Nanobody substitutions against a Sulfurovum plasmid stabilization protein

An arginine on a helix near the N-terminus marks this site on the target, a plasmid stabilization protein from Sulfurovum, possibly just one domain of it. Beside that helix lie several strands and a lysine-rich loop. All structures and binding effects below were predicted by computer, not measured.

Target sequence: MTIDKSSRYERDIKKLIKSHTLSREAIEATEQLFIKDPLSPSLRYHQIKCKKDKNRYSITVPNTQYRILITVIGSEAYFNTILNHKSYDRINKDC

Starting nanobody: QVQLVETGGGLVQPGGSLRLSCTASGFDVDGSFTTWYRQAPGKQRELVAVIWKGSGSPNYTDSVRGRFTISRDNTKNMVYLQMNSLKPEDTAVYYCNVDWDESWGQGTQVTVSS

Predicted starting complex, target first:
Amino acid sequence: MTIDKSSRYERDIKKLIKSHTLSREAIEATEQLFIKDPLSPSLRYHQIKCKKDKNRYSITVPNTQYRILITVIGSEAYFNTILNHKSYDRINKDC
Amino acid sequence: QVQLVETGGGLVQPGGSLRLSCTASGFDVDGSFTTWYRQAPGKQRELVAVIWKGSGSPNYTDSVRGRFTISRDNTKNMVYLQMNSLKPEDTAVYYCNVDWDESWGQGTQVTVSS
């Protein structure tokens, strides 16, 4: 699996690191684990059923409330945003 | 608020071509990744093509690979979808989306029919 990162994702990560909400190490470890072993149980990688987006997937930052929303095409994954549990539920509620 | 306008749809015969345009306001397409989706009646909206802001080649779903080409014109702040060798199964409303925005435009209807 290869990954690309949206500008939105990069901004989200920068804010979370500056606020000490997540460490750079935790984020990088999650990214590397997804590249090497996307089916690792700690990632909880799965498709989100969404009428407006057939290609929406999610992974968990292990041992945190944070989720990464991903667009997947073949073996390429596009990291769109990283969200806390409330924002994640909201964005996926009417999709 | 991001505003997206899709244009260029129409009625074409099988084997024909169309060029869709996505005009964006409120942000620069140069610094964004842009996607085209399509939605046929009664089906999920599915990704068709993506173009990345500053890395590798554009990507496509298998059903359109080799027939569709996504491109970007940064001077006009526009993204295009060139659709060749159109088939009846390409019939759908086509939407563009930028940086995975939650808002969708009205889309543009593409109908491929003999």
């Amino acid at each position: 699996m290869t990954i690309d990162k949206s500008s939105r994702y990069e901004r989200d990560i920068k804010k979370l690191i500056k606020s000490h909400t997540l460490s750079r190490e935790a984020i990088e470890a999650t990214e590397q684990l997804f590249i090497k072993d996307p089916l690792s149980p700690s990632l909880r990688y799965h498709q989100i059923k969404c009428k407006k987006d057939k290609n929406r997937y999610s992974i968990t930052v292990p041992n945190t409330q944070y989720r990464i929303l991903i667009t997947v095409i073949g073996s390429e994954a596009y990291f769109n945003t990283i969200l806390n549990h409330k924002s994640y539920d909201r964005i996926n509620k009417d999709c | 608020q991001v505003q997206l306008v899709e244009t260029g749809g129409g009625l074409v015969q099988p084997g024909g071509s169309l060029r869709l345009s996505c005009t964006a306001s409120g942000f620069d397409v140069d610094g964004s990744f842009t996607t085209w989706y399509r939605q046929a009646p009664g089906k999920q909206r599915e990704l068709v093509a993506v173009i990345w802001k500053g890395s590798g080649s554009p990507n496509y779903t298998d059903s359109v690979r080799g027939r569709f080409t996504i491109s970007r014109d940064n001077t006009k702040n526009m993204v295009y979808l060139q659709m060749n060798s159109l088939k009846p199964e390409d019939t759908a409303v086509y939407y563009c989306n930028v940086d995975w925005d939650e808002s969708w435009g009205q889309g543009t209807q593409v109908t491929v029919s003999s």

Numbering is sequential along each chain, not by an antibody scheme. The nanobody's binding loops, the CDRs, initially met that arginine, target R8, and the nearby strands, while its framework met the lysine-rich loop. All substitutions were in the nanobody, and each design was compared with the template, the best design up to that point.

1. K53P+S55H+N59Y altered CDR2. K53 had hydrogen-bonded to target S7 and formed a salt bridge with target E10, S55 had no lasting contact, and N59 had hydrogen-bonded to target E76 and Y78. Against the template, predicted binding was far worse. The complex could not be placed reliably. Lost polar contacts may explain this, though no single substitution could be blamed.

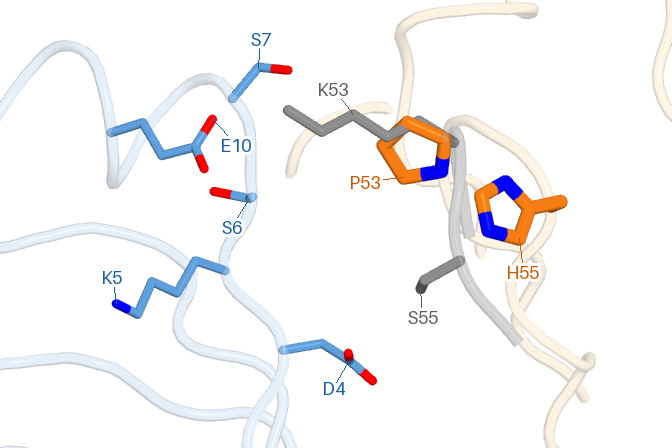
K53P and S55H, superimposed, near target D4, K5, S6, S7 and E10, with old side chains gray, new ones orange and target residues blue. Only one of the repeated predictions is pictured each time, with dashes for its possible hydrogen bonds; the discussion ignores those that don't recur across predictions.

2. K53S changed only the lysine that reached target S7 and E10. It seemed to disfavor complex formation in the model. No dependable pose emerged; serine probably lacked the reach and charge to pair with E10.

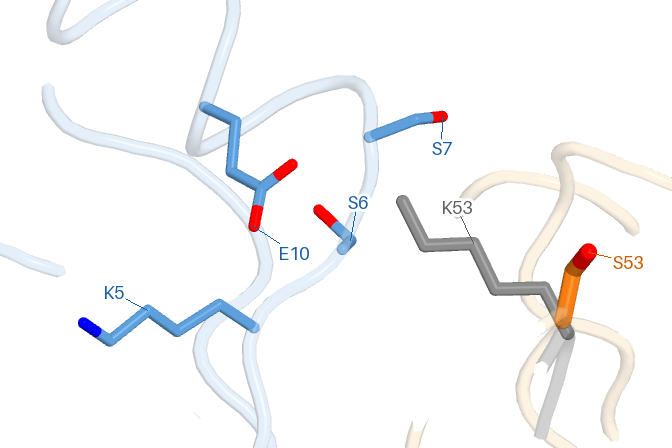
K53S near target K5, S6, S7 and E10.

3. N59K replaced the asparagine bonded to target E76 and Y78. Predicted binding moved neither up nor down, and the template stayed. Lysine formed a salt bridge with E76 but lost the bond to Y78, perhaps an even trade amid other small shifts.

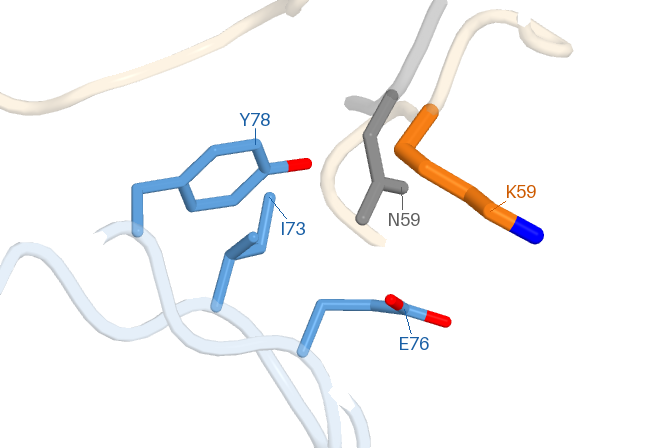
N59K near target I73, E76 and Y78.

4. W52M+K53R+W100N changed K53 and both interface tryptophans. W52 in CDR2 had rested against target D4, K5, S6 and Y78. W100 in CDR3 had covered target R56, L69, N80, T81 and I91, its backbone bonded to target R8. The combination was predicted to be very unfavorable for binding. Its pose was uncertain, possibly because so much packing surface vanished at once.

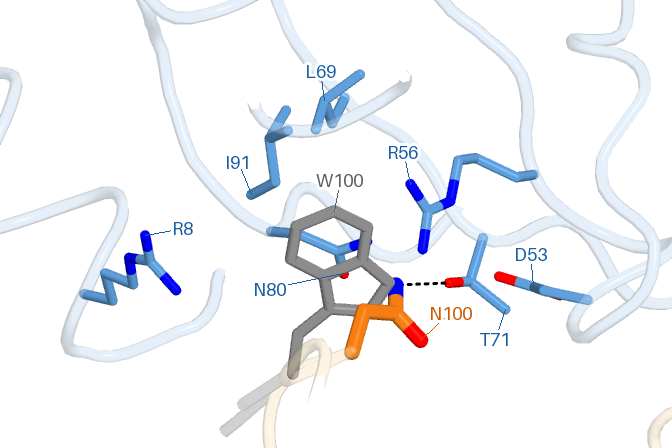
W100N near target R8, R56, L69, N80 and I91.

5. W52F shrank the ring lying against target D4, K5, S6 and Y78. The target was expected to be held more tightly, and this became the template. Phenylalanine kept those contacts except S6, suggesting that a smaller ring fitted the strand surface more comfortably.

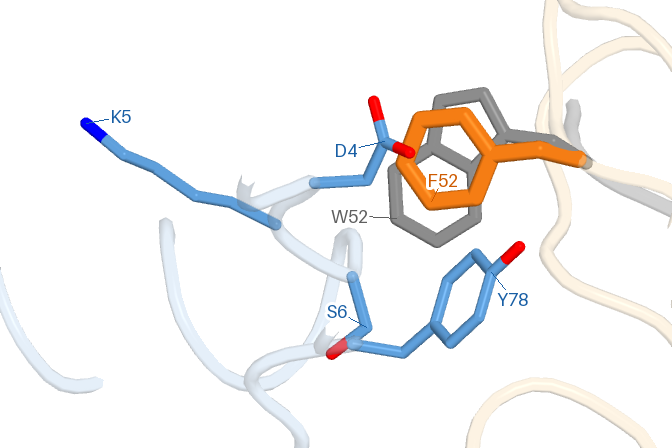
W52F near target D4, K5, S6 and Y78.

6. V50F+N59W+W100S changed V50, which touched target Y78; N59, which now met target I73 and E76; and W100, with its broad patch beside target R8. The computed verdict was much worsened binding. No trustworthy pose was found. Crowding in CDR2 and lost CDR3 packing were both plausible causes.

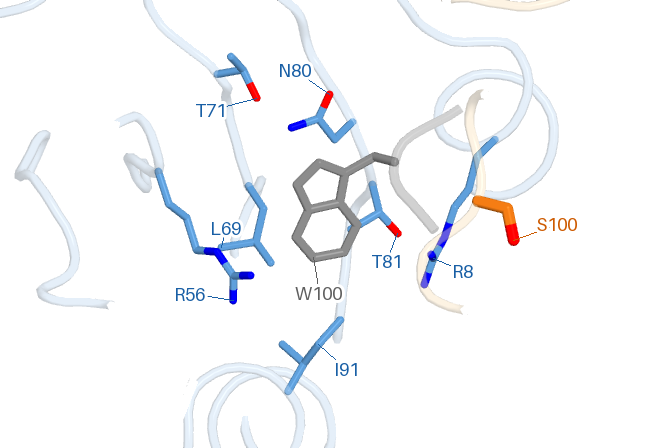
W100S, superimposed, near target R8, R56, L69, N80 and I91.

7. G54S added a side chain to a CDR2 glycine with no stable target contact. Predicted binding came out worse than the template's. Serine found no steady partner either, so the contacts did not explain the result.

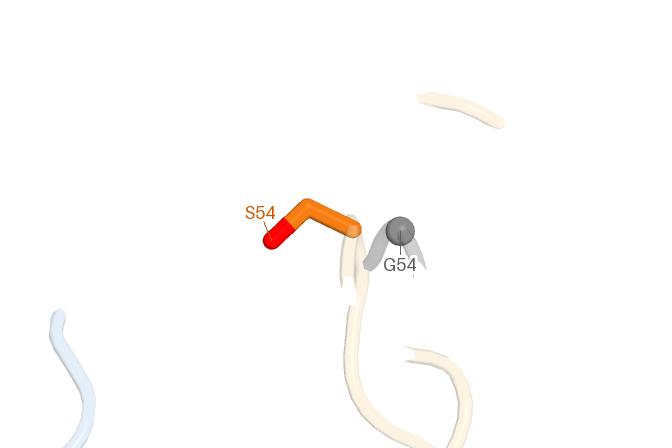
G54S, with no target residue close enough to draw.

8. K53R+W100P+D101S changed the lysine paired with target E10, the tryptophan spanning target R8 to I91, and a CDR3 aspartate with no regular partner. The set seemed to favor complex formation in the model and became the template. R53 kept the E10 salt bridge and hydrogen-bonded to target S7 and the backbone of target K5. P100 gave up the broad packing, but its backbone bonded to target R56. S101 hydrogen-bonded to target R8, and nanobody D99 gained a salt bridge to it. This polar network may have outweighed the lost packing, though no substitution could be credited alone.

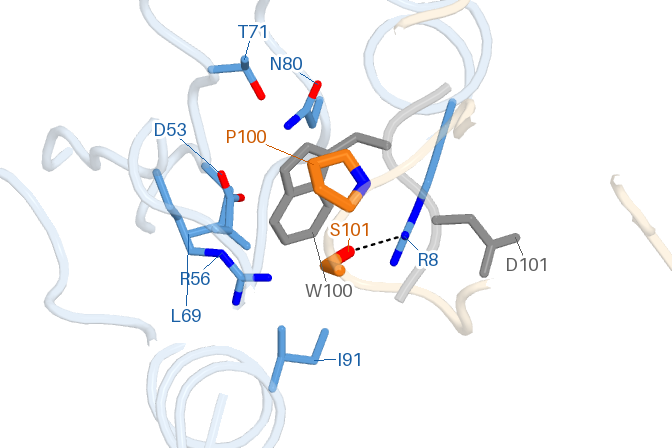
W100P and D101S, superimposed, near target R8, D53, R56 and I91.

9. S101G removed the hydroxyl bonded to target R8. Per the model, binding moved downward. Glycine only grazed target R56 and I91, suggesting that the hydrogen bond mattered.

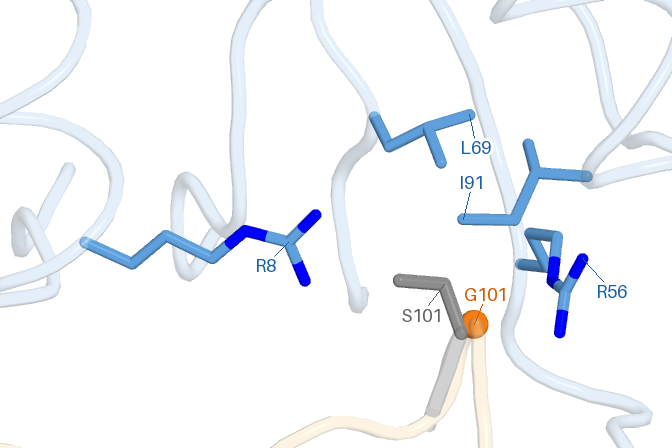
S101G near target R8, R56, L69 and I91.

10. N59L replaced the amide bonded to target E76. It was predicted to be strongly unfavorable for binding. The pose became unreliable. Leucine is similar in size but its side chain cannot hydrogen-bond, so E76 probably needed a polar partner.

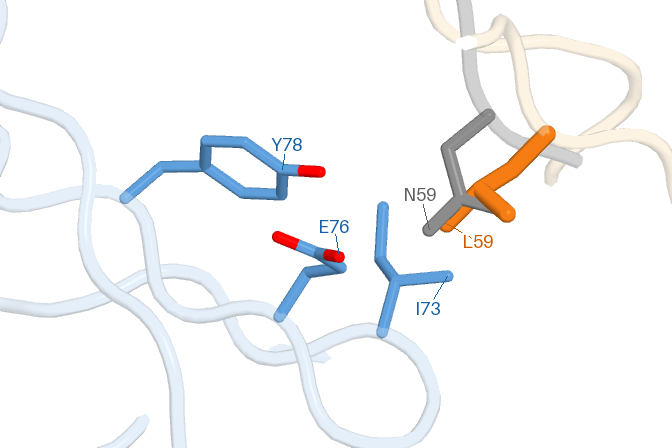
N59L near target I73, E76 and Y78.

11. F52Y+N59K+S101D changed the ring against target D4 and Y78 and the residues bonded to target E76 and R8. The target was expected to be held far more weakly. No convincing pose resulted. N59K had been neutral on an earlier template, which cast tentative suspicion on the other substitutions.

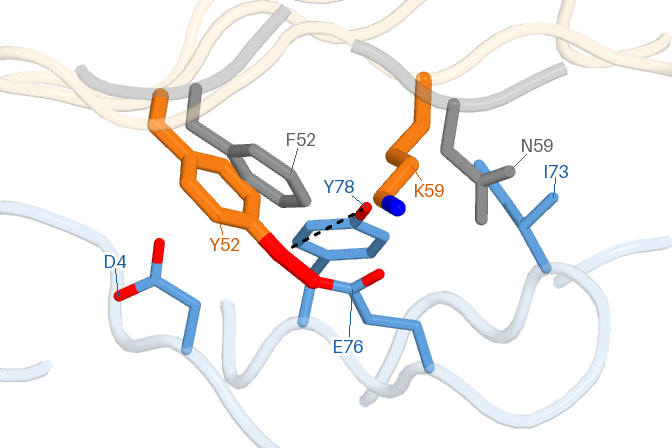
F52Y and N59K near target D4, I73, E76 and Y78.

12. G31Q+S32T+S101P changed G31 in CDR1, whose backbone bonded to target S7; S32, which brushed target S6 and S7; and S101, the partner of target R8. The computed verdict was sharply worsened binding. The CDR1 contacts persisted, while P101 leaned on target R56 and I91 instead of bonding to R8. Nanobody D99 lost its salt bridge and P100 its backbone bond, so CDR3 disruption was the likelier cause.

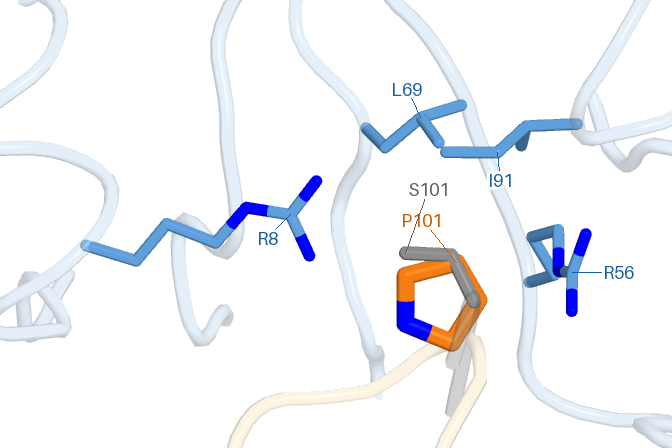
S101P near target R8, R56, L69 and I91.

13. S32Y enlarged the serine that lightly touched target S6 and S7. Against the template, predicted binding was worse. Tyrosine merely skimmed target R11, and nanobody F33 picked up target K5; neither clearly explained the decline.

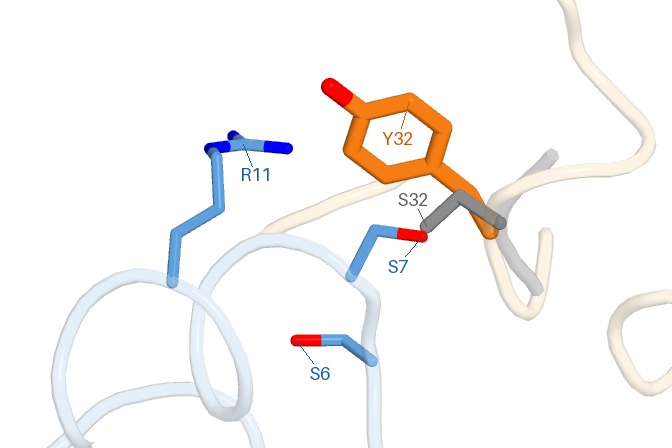
S32Y near target S6, S7 and R11.

14. G54S again replaced the glycine without a steady partner, now on the template carrying R53, P100 and S101. It seemed to favor complex formation strongly in the model and was carried forward. S54 hydrogen-bonded to target D4 through both backbone and side chain. Nanobody V50 and F52 settled against target I73, and F33 against target T71, while contacts from G31 to target S7, F33 to target S6 and Y37 to target D53 disappeared. The substitutions adopted since design 7 may have brought D4 within reach, so a substitution's value can depend on its background.

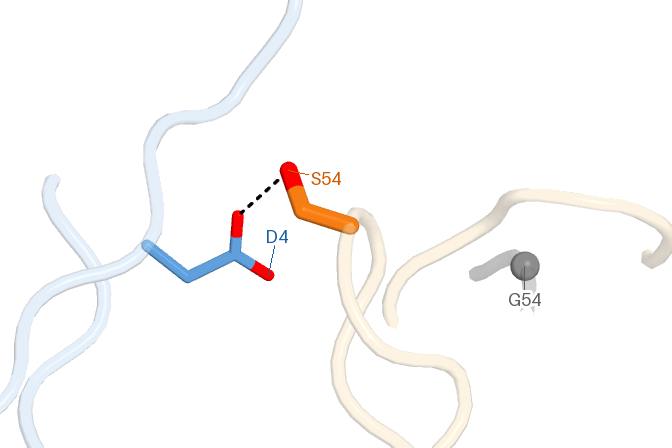
G54S, superimposed, near target D4.

15. E102Q neutralized a CDR3 glutamate that by now formed a salt bridge with target R8. Per the model, binding moved steeply downward. Glutamine scarcely reached R8, and nanobody V50 and F52 lost target I73. Since the two side chains are similar in shape, charge was probably what counted.

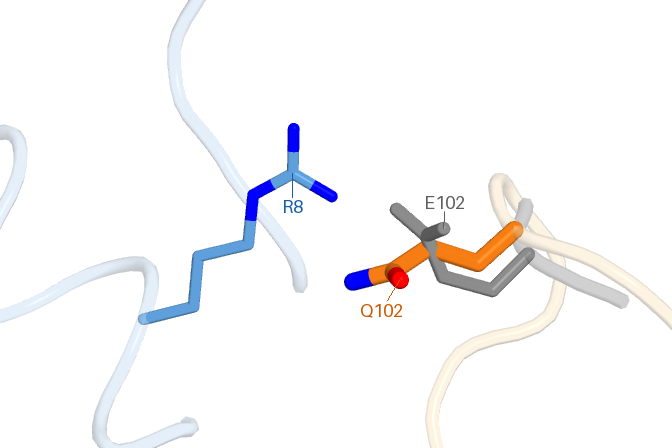
E102Q near target R8.

16. S101Q lengthened the side chain bonded to target R8. It was predicted to be highly unfavorable for binding. Glutamine lay against target R56, L69, N80 and I91 and hydrogen-bonded to N80, but the R8 bond and the V50 and F52 packing on target I73 were lost. The new contacts apparently could not compensate.

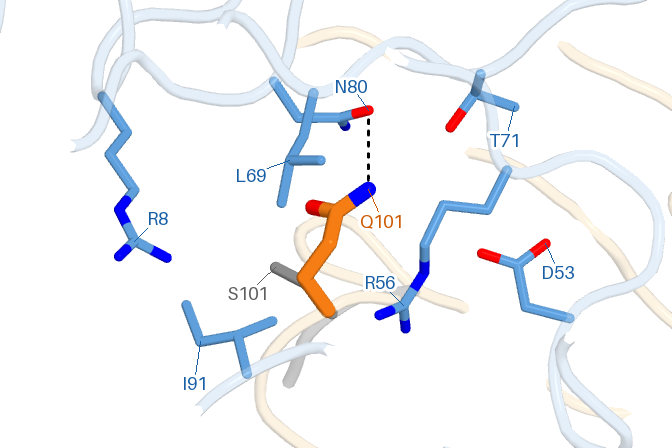
S101Q near target R8, R56, L69, N80 and I91.

17. F33Y+D99E+P100N changed F33, which lay against target T71 and Y78; D99, paired with target R8; and P100, which touched target D53 and bonded to target R56. The target was expected to be held much more weakly. The pose was too uncertain to interpret, so even the conservative substitutions could not be judged separately.

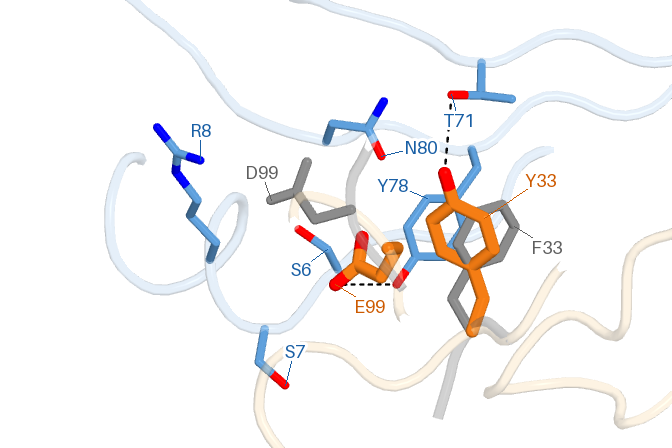
F33Y and D99E near target S7, R8, T71 and Y78.

The best design overall was design 14, carrying W52F+K53R+G54S+W100P+D101S. Its modelled interface was confident, and its predicted binding was far better than the starting nanobody's.

Final nanobody: QVQLVETGGGLVQPGGSLRLSCTASGFDVDGSFTTWYRQAPGKQRELVAVIFRSSGSPNYTDSVRGRFTISRDNTKNMVYLQMNSLKPEDTAVYYCNVDPSESWGQGTQVTVSS

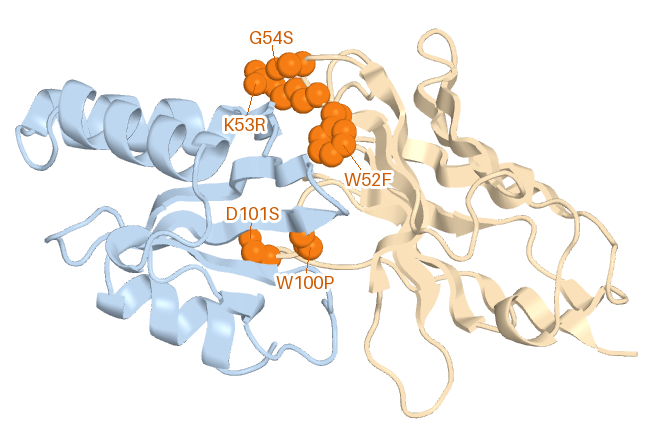
The final complex, with the target pale blue, the nanobody pale orange and side chains that differ from the start as orange spheres.

The predictions favored surrounding target R8 with acidic side chains at nanobody positions 99 and 102 and a small hydroxyl at 101, alongside proline at 100. In CDR2 they favored a long positive side chain at 53 for target S7 and E10, a hydrogen-bond donor at 59 for target E76, and serine at 54 for target D4, the last only in the later background. Phenylalanine was preferred to tryptophan at 52, joining nanobody F33, L47 and V50 across target T71, I73 and Y78. Framework residues 44 to 47, never varied, held the target's loop from C50 to N55, including a salt bridge from nanobody E46 to target K54.

The predictions argued against removing charge at 53 or 102, putting leucine at 59 or tyrosine at 32, and trading the bond between 101 and target R8 for extra packing.